Side-chain swaps in a nanobody against a Faecalicoccus transcriptional regulator

The target is a helix-turn-helix transcriptional regulator from Faecalicoccus.

Target sequence: MIQSHIRVKEILACFYQHRKLNYLFSSSSHSYFEFTYVDAGNLYTVVDDKEYILHSSQCMVYYPNQKHSQFTNAFSGCSCLTILFEMEMNIPESLKNKIILASQQIRLEMKRFIKEIQFDSWMHTEMSLVIFQRILIQALLEQRNSKKESRELVTDDELEPILLYIENHMDKDISVEELCRIFSVSRSSLQSMFRNDLNLTPKQYIADVKMKRAKLLLQEHGYTISEIAYQLGYHSLYYFSRKFKAYFGISPSEYTKSLPQ

Starting nanobody (VHH) binder, numbered sequentially along the chain: EVQLVESGGGLVQPGGSLRLSCAASGFTISRYWMSWVRQAPGKGLEWIGRIFDKGVTEYNPSLKSLVTISRDNSKNTLYLQMNSLRAEDTATYYCARVSSKLQVDDDDFDIWGQGTTVTVSS

The predicted pose of the binder on its target:
Amino acid sequence: MIQSHIRVKEILACFYQHRKLNYLFSSSSHSYFEFTYVDAGNLYTVVDDKEYILHSSQCMVYYPNQKHSQFTNAFSGCSCLTILFEMEMNIPESLKNKIILASQQIRLEMKRFIKEIQFDSWMHTEMSLVIFQRILIQALLEQRNSKKESRELVTDDELEPILLYIENHMDKDISVEELCRIFSVSRSSLQSMFRNDLNLTPKQYIADVKMKRAKLLLQEHGYTISEIAYQLGYHSLYYFSRKFKAYFGISPSEYTKSLPQ
Amino acid sequence: EVQLVESGGGLVQPGGSLRLSCAASGFTISRYWMSWVRQAPGKGLEWIGRIFDKGVTEYNPSLKSLVTISRDNSKNTLYLQMNSLRAEDTATYYCARVSSKLQVDDDDFDIWGQGTTVTVSS
């Protein structure tokens, strides 16, 4: 008989925050679970060295001791709900390193949760646990069925491989024409996929991912500005610096001087 | 009346350590989320970290190796321990109370202390 028991032991904290343009929360890890739900906008996250983009109505579960960071691009911020929690037993790893699309059912439960934590009424702690436990159970049920339901709900199966390709080849000068060739899609189809799902052009997405990576690398203090530019496939330090300044409002050298160290 | 008062600032040599205190009055510190924030001369505010009502802490990742936030509920006092200090850590340090657990954003602090100045210089 298949046994799948989950039980939330305690919600340690929960909070809702607006993240402005070009927000960066660099690498962190902790011993508790973290659930992040994007209510509006887009949130980029790196989890165990893999990059993900959480769009509106998408979630991610960070497992204990997973190294993760979060950031936004130059075009939109995000609003997100974060829940820090402990489990009595581990969540099945089927949610680990996965983007969870919040179905209408999950979104309704999220609204109930948000409403519940606003009231400091008798038994609100117990009710919040029940609601959050339902959210986790529903996510697990939907993940089990995800391959079949993705055929019915969303046509972005074609987009995810393209995003992964871009993220894995940031060290190169990636062209739109190359993407069209590799993935056998027309330029107009590629443009539509990116606009519809990301509200960006493919060129804007490539530049944005590279710029955010550049900012993280500068913050880590392991490379010169020239080294970072070339690692990200830029052939001109001047061009890289202008792109960086256009995205962040200051040059890479000015940014490095502003860092705490 | 509700008040936060920081203390423990001063001059410290590079590589040194310092513990800042934030005494709260007019409310129970363990019922609220509390944060430390700093402002270097001529710079904007930089979030250091927070302690939630249940005692869990979260830090700005760029400062995590430098700082530890703690509290003593019997003294209604919040602490910031800073180690391996550098000239870049010269700033005015504030403690602040988070106003709400929901709809919290960058401007979510309803009570601020007056600040205490830390100067890291040889």

All structures and outcomes here are computed predictions, not laboratory measurements.

In round 1, were the binder to take on V to S at position 104, the predicted result would be a loss of binding relative to the starting design, which serves as the reference. Binder V104, in the CDR3 loop, only grazes target Q17 and H18, yet the serine variant cannot be placed reliably on the target. A nonpolar side chain may matter here, although such light contacts do not explain the loss.

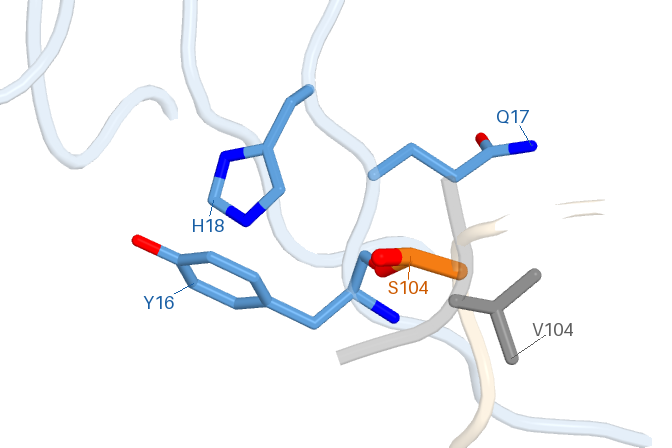
V to S at binder position 104 near target Y16, Q17 and H18, with the old side chain gray, the new one orange and target residues blue. The close-ups each come from a single predicted structure, whose polar contacts are dashed; the description keeps to bonds found in a majority of the models.

In round 2, should W to G at position 33 be adopted, the target is expected to be held far more weakly. Binder W33, in CDR1, lies against target C14 and F15, and with glycine the binding geometry becomes uncertain. Removing the whole ring probably leaves this part of the target strand uncovered and makes the loop more flexible.

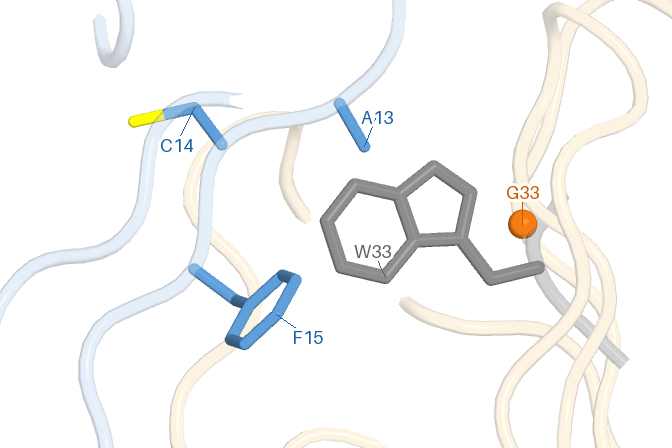
W to G at binder position 33, with target A13, C14 and F15.

The change in round 3 is E to D at position 58, and the predicted hold on the target is looser. Binder E58, in CDR2, rests against target F25, while the variant has no dependable placement. Aspartate keeps the charge but is one methylene shorter, so lost reach toward the ring is a plausible cause.

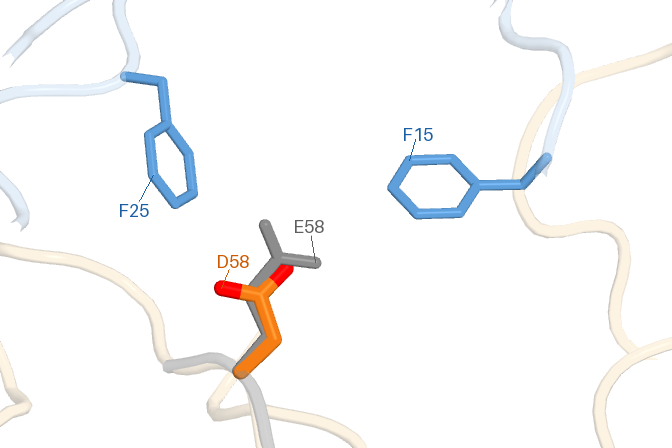
E to D at binder position 58, laid onto the earlier design's pose, with target F15 and F25.

In round 4, were the binder to take on Q to T at position 103, the result would be a large improvement in predicted binding. Both residues only brush target Y16, but the binder shifts and the neighboring CDR3 residues engage. Binder L102 gains a backbone-to-backbone hydrogen bond with target Y16, binder V104 meets target F15, and binder D105 hydrogen bonds to the backbone of target H18. Binder F52 loses contact with target L84. Threonine branches close to the backbone and favors extended conformations, so it may help align CDR3 with the target strand. This variant becomes the reference.

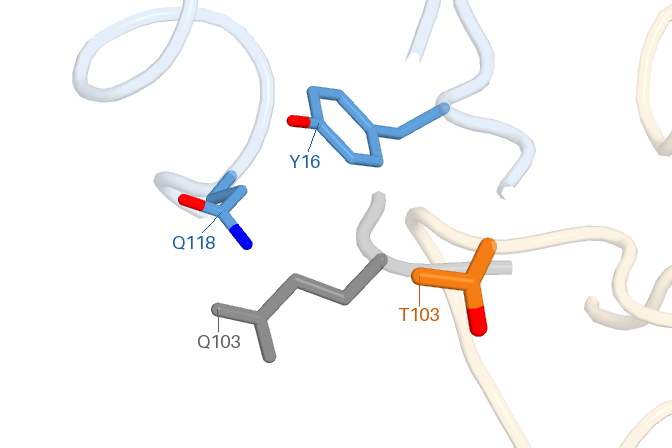
Q to T at binder position 103, with target Y16 and Q118.

In round 5, should V to A at position 56 and L to G at position 102 be adopted, the target is expected to be held far more weakly. In the reference, binder V56 in CDR2 contacts target L12 and Y32, while binder L102 sits against target Y16 and I114. The variant yields no trustworthy arrangement of the complex. Both swaps remove hydrophobic surface, which is the likely cause, but their shares cannot be separated.

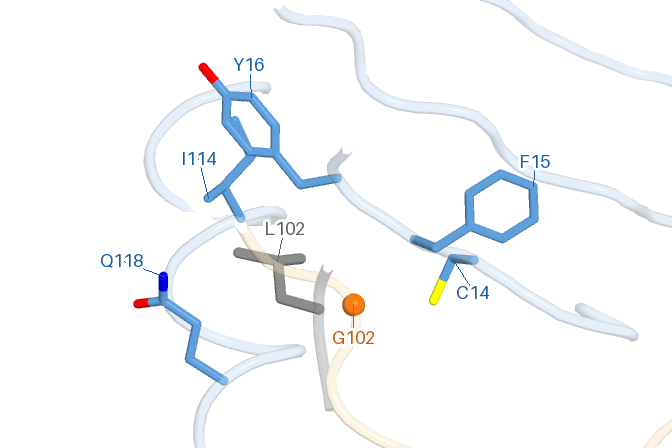
L to G at binder position 102, with target C14, F15, Y16, I114 and Q118.

Round 6 repeats E to D at position 58, now alongside binder T103, and the predicted hold is much looser. Aspartate keeps no stable contact where glutamate reaches target F25. The binder shifts and its P61 also leaves that ring, although binder K54 gains a salt bridge with target E10 and binder L102 meets target F15. A loss in both backgrounds suggests that side-chain length matters here.

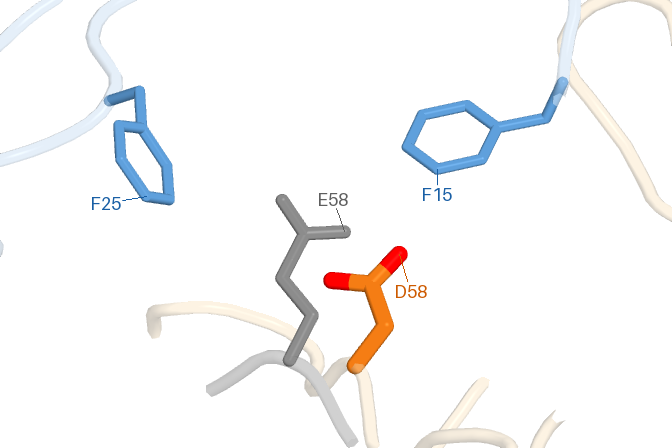
E to D at binder position 58, with target F15 and F25.

In round 7, were the binder to take on L to I at position 102 and T to F at position 103, the predicted result would be a large loss of binding. Binder I102 keeps the backbone bond to target Y16, but its side chain contacts target I117 and Q118 in place of Y16 and I114. Binder F103 lies against target Y16 and Q118. Meanwhile binder V104 loses target F15, and binder D105 loses its bond to the backbone of target H18. The pair appears to add local packing at the expense of the rest of the loop.

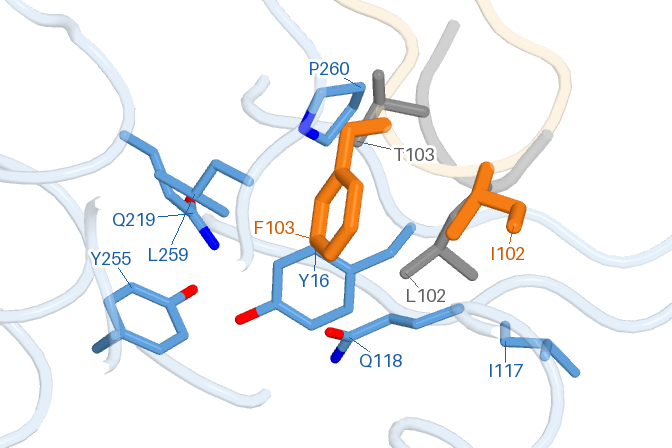
L to I at binder position 102 and T to F at position 103, with target residues including Y16, I117 and Q118.

In round 8, should D to T at position 53 be adopted, the target is expected to be held about as tightly as before. Neither residue at this CDR2 position contacts the target consistently, which may explain the tolerance. Elsewhere, binder K54 gains the salt bridge with target E10 and binder E58 loses target F25. The swap is not kept.

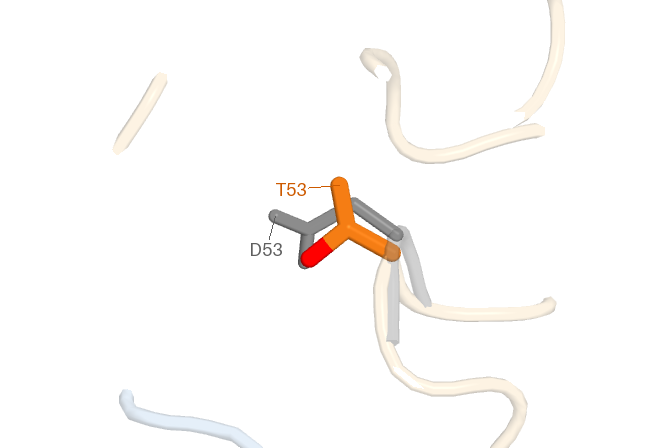
D to T at binder position 53, with no target residue close enough to draw.

The changes in round 9 are W to Y at position 33 and E to Q at position 58, and the predicted hold is tighter. Where binder W33 rests on target F15, tyrosine hydrogen bonds to the backbone of target C14. Glutamine drops glutamate's charge but keeps its length and its contact with target F25. Binder L102 also gains packing against target C14 and F15, as does binder D105 against target H18. The smaller ring may let CDR3 settle closer, but neither swap can be credited alone. Both enter the reference.

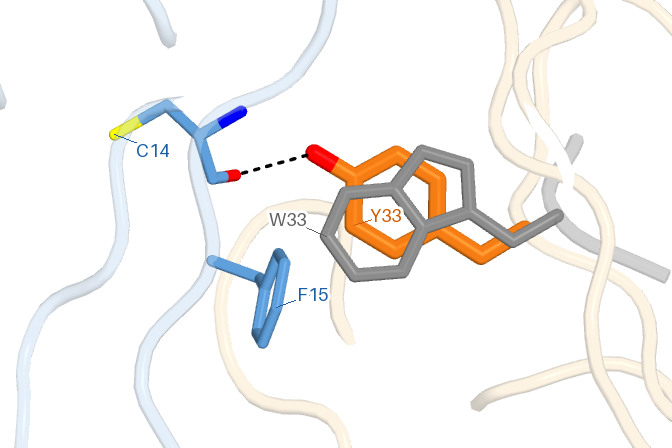
W to Y at binder position 33, with target C14 and F15.

In round 10, were the binder to take on V to Y at position 98, the predicted result would be an improvement in binding. Neither side chain at this CDR3 position makes lasting contact with the target, so the contacts do not explain the gain. Indirect support of the loop is one possibility. The swap is carried into the reference.

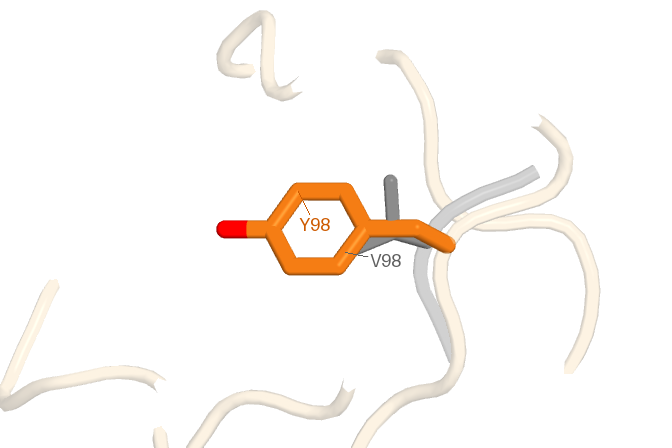
V to Y at binder position 98, with no target residue close enough to draw.

In round 11, should V to P at position 104 be adopted, the target is expected to be held far more weakly. In the current reference, binder V104 contacts target F15 and Q17 and shares a backbone hydrogen bond with target Y16. Proline only skims target Y16 and Q17. Binder L102 loses target C14 and binder D105 loses a hydrogen bond to target H18, while new contacts with target E10 and I117 do not compensate. Proline lacks an amide hydrogen and constrains the backbone, which probably disrupts pairing with the strand.

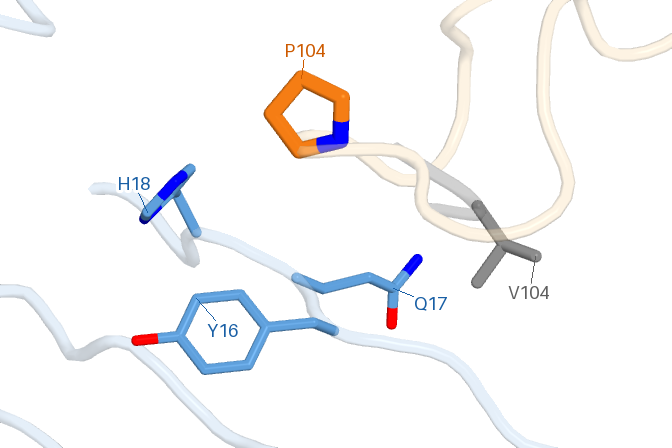
V to P at binder position 104, with the old binder laid onto the new pose, beside target Y16, Q17 and H18.

Round 12 combines V to W at position 56 with D to Q at position 105, and the predicted hold is much looser. Binder W56 retains target L12 and Y32 and adds E86. Binder Q105 still touches target H18 but makes neither of aspartate's hydrogen bonds to it. The binder also gains packing at target S28, L84 and I117 and loses some at L12, F15 and Q17. Poorer engagement of the strand may outweigh these additions, though either swap could be responsible.

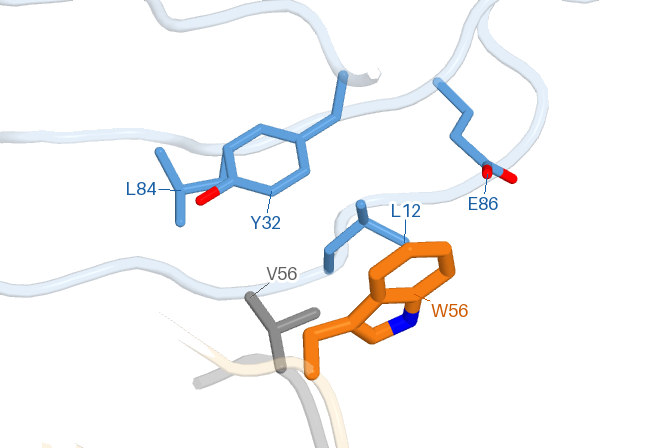
V to W at binder position 56, with target L12, Y32, L84 and E86.

In round 13, were the binder to take on K to I at position 54 and Q to M at position 58, the predicted result would be a loss of binding. Binder K54, in CDR2, contacts target L12 and hydrogen bonds to the backbone of target I11. Isoleucine lies against target E10 and L12 without that bond, while methionine keeps target F25 and adds F15. Losing a hydrogen bond donor beside an acidic residue may be the cost, but the swaps are not tested separately.

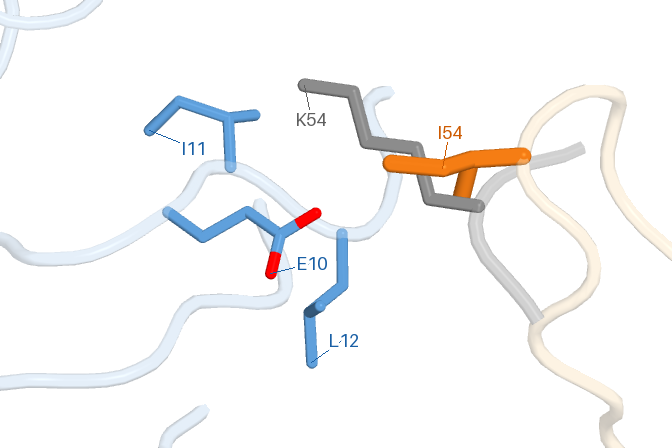
K to I at binder position 54, with target E10, I11 and L12.

In round 14, should V to F at position 104 be adopted, the target is expected to be held far more weakly. Phenylalanine preserves valine's contacts with target F15, Y16 and Q17 and even adds a backbone bond with target H18. However, binder D105 loses its hydrogen bonds to that histidine, and binder L102 trades target C14 for I117. The larger ring seems to fit only by unsettling its neighbors.

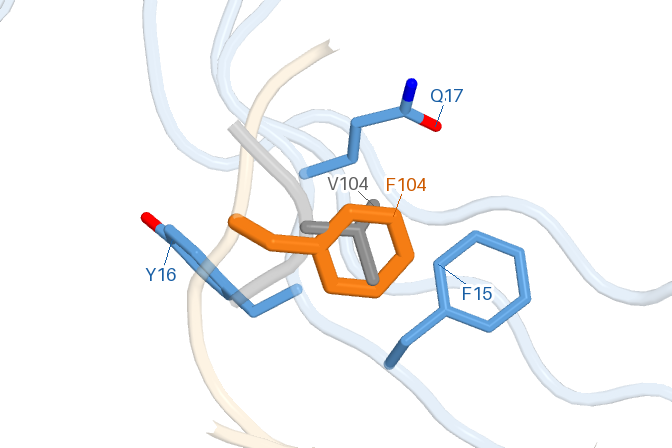
V to F at binder position 104, with target F15, Y16 and Q17.

The change in round 15 is R to N at position 31, and the predicted hold is neither clearly tighter nor looser. Neither residue at this CDR1 position has a persistent partner on the target, so the positive charge appears to contribute little. The reference is unchanged.

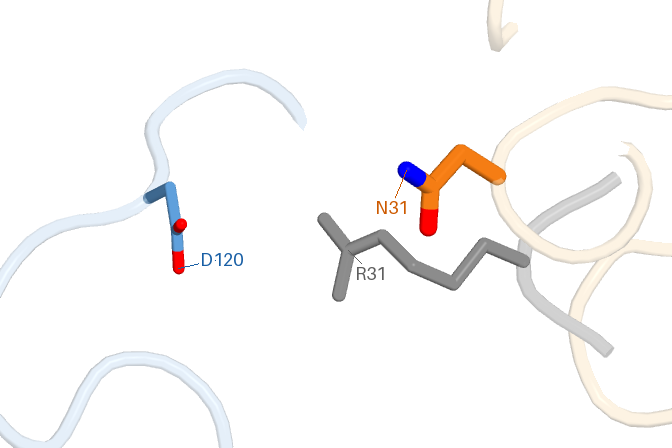
R to N at binder position 31, with target D120.

In round 16, were the binder to take on K to N at position 54 and L to E at position 102, the predicted result would be a large loss of binding. In the reference, binder K54 engages target I11 and L12, and binder L102 nestles among target C14, F15, Y16 and Q118. The variant's position on the target is uncertain. A carboxylate probably suits the largely nonpolar leucine site poorly, and the shorter asparagine may also contribute.

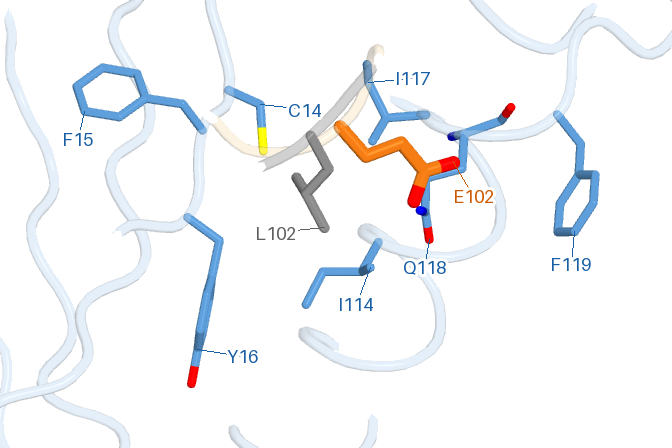
L to E at binder position 102, laid onto the earlier design's pose, with target residues including C14, F15, Y16 and Q118.

In round 17, should Y to D at position 33 be adopted, the target is expected to be held far more weakly. Aspartate loses tyrosine's bond to the backbone of target C14 and finds no stable partner. Binder L102 loses its packing against target C14 and F15 and its backbone bond with Y16, and gains at target H18, S28 and L84 do not make up for this. Together with the glycine result, this suggests that an aromatic ring here both reaches the strand and supports CDR3.

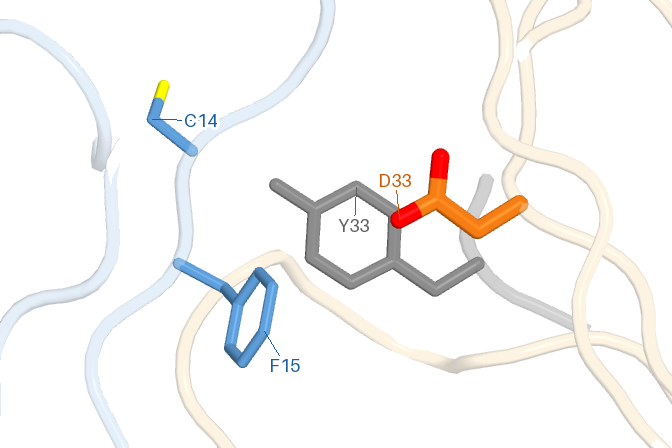
Y to D at binder position 33, with target C14 and F15.

The best design overall is the reference from round 10. It carries W to Y at position 33, E to Q at position 58, V to Y at position 98 and Q to T at position 103. Its interface is modelled with confidence, and its predicted binding is far better than that of the starting design.

Final sequence: EVQLVESGGGLVQPGGSLRLSCAASGFTISRYYMSWVRQAPGKGLEWIGRIFDKGVTQYNPSLKSLVTISRDNSKNTLYLQMNSLRAEDTATYYCARYSSKLTVDDDDFDIWGQGTTVTVSS

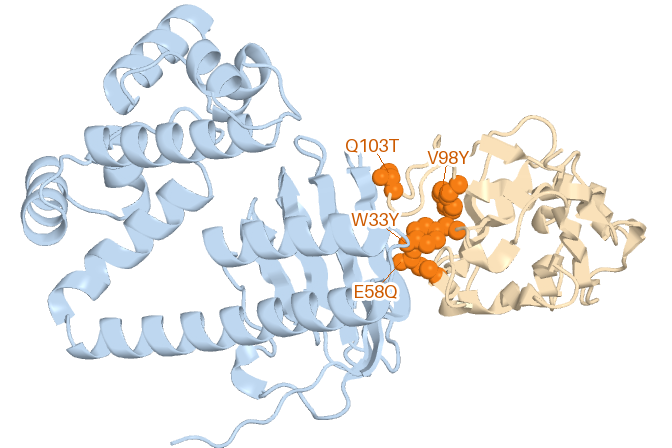
The whole final complex, with the target pale blue, the binder pale orange and side chains that differ from the start as orange spheres.

The predictions favor a binder whose CDR3 pairs with the target strand from C14 to H18. On the binder, that means leucine at 102 for hydrophobic packing, a compact valine at 104 with its backbone free to bond, and aspartate at 105 to hydrogen bond with target H18. Binder T103 and Y98 help despite little or no direct contact. Position 33 favors an aromatic ring and position 58 a side chain long enough to reach target F25, with tyrosine and glutamine the best pair tried. Binder W47 and P61 also cover target F25, and binder F52 covers target A13 and F15, though none of these is varied. Lysine at 54 and valine at 56 suit the patch around target L12, on evidence from paired swaps only.

The predictions disfavor glycine or aspartate at binder position 33, aspartate at 58, and serine, proline or phenylalanine at 104, as well as every tested pair that replaces binder L102. Neither extra bulk nor a salt bridge to target E10 is expected to make up for disturbing the hydrogen bonds along the strand.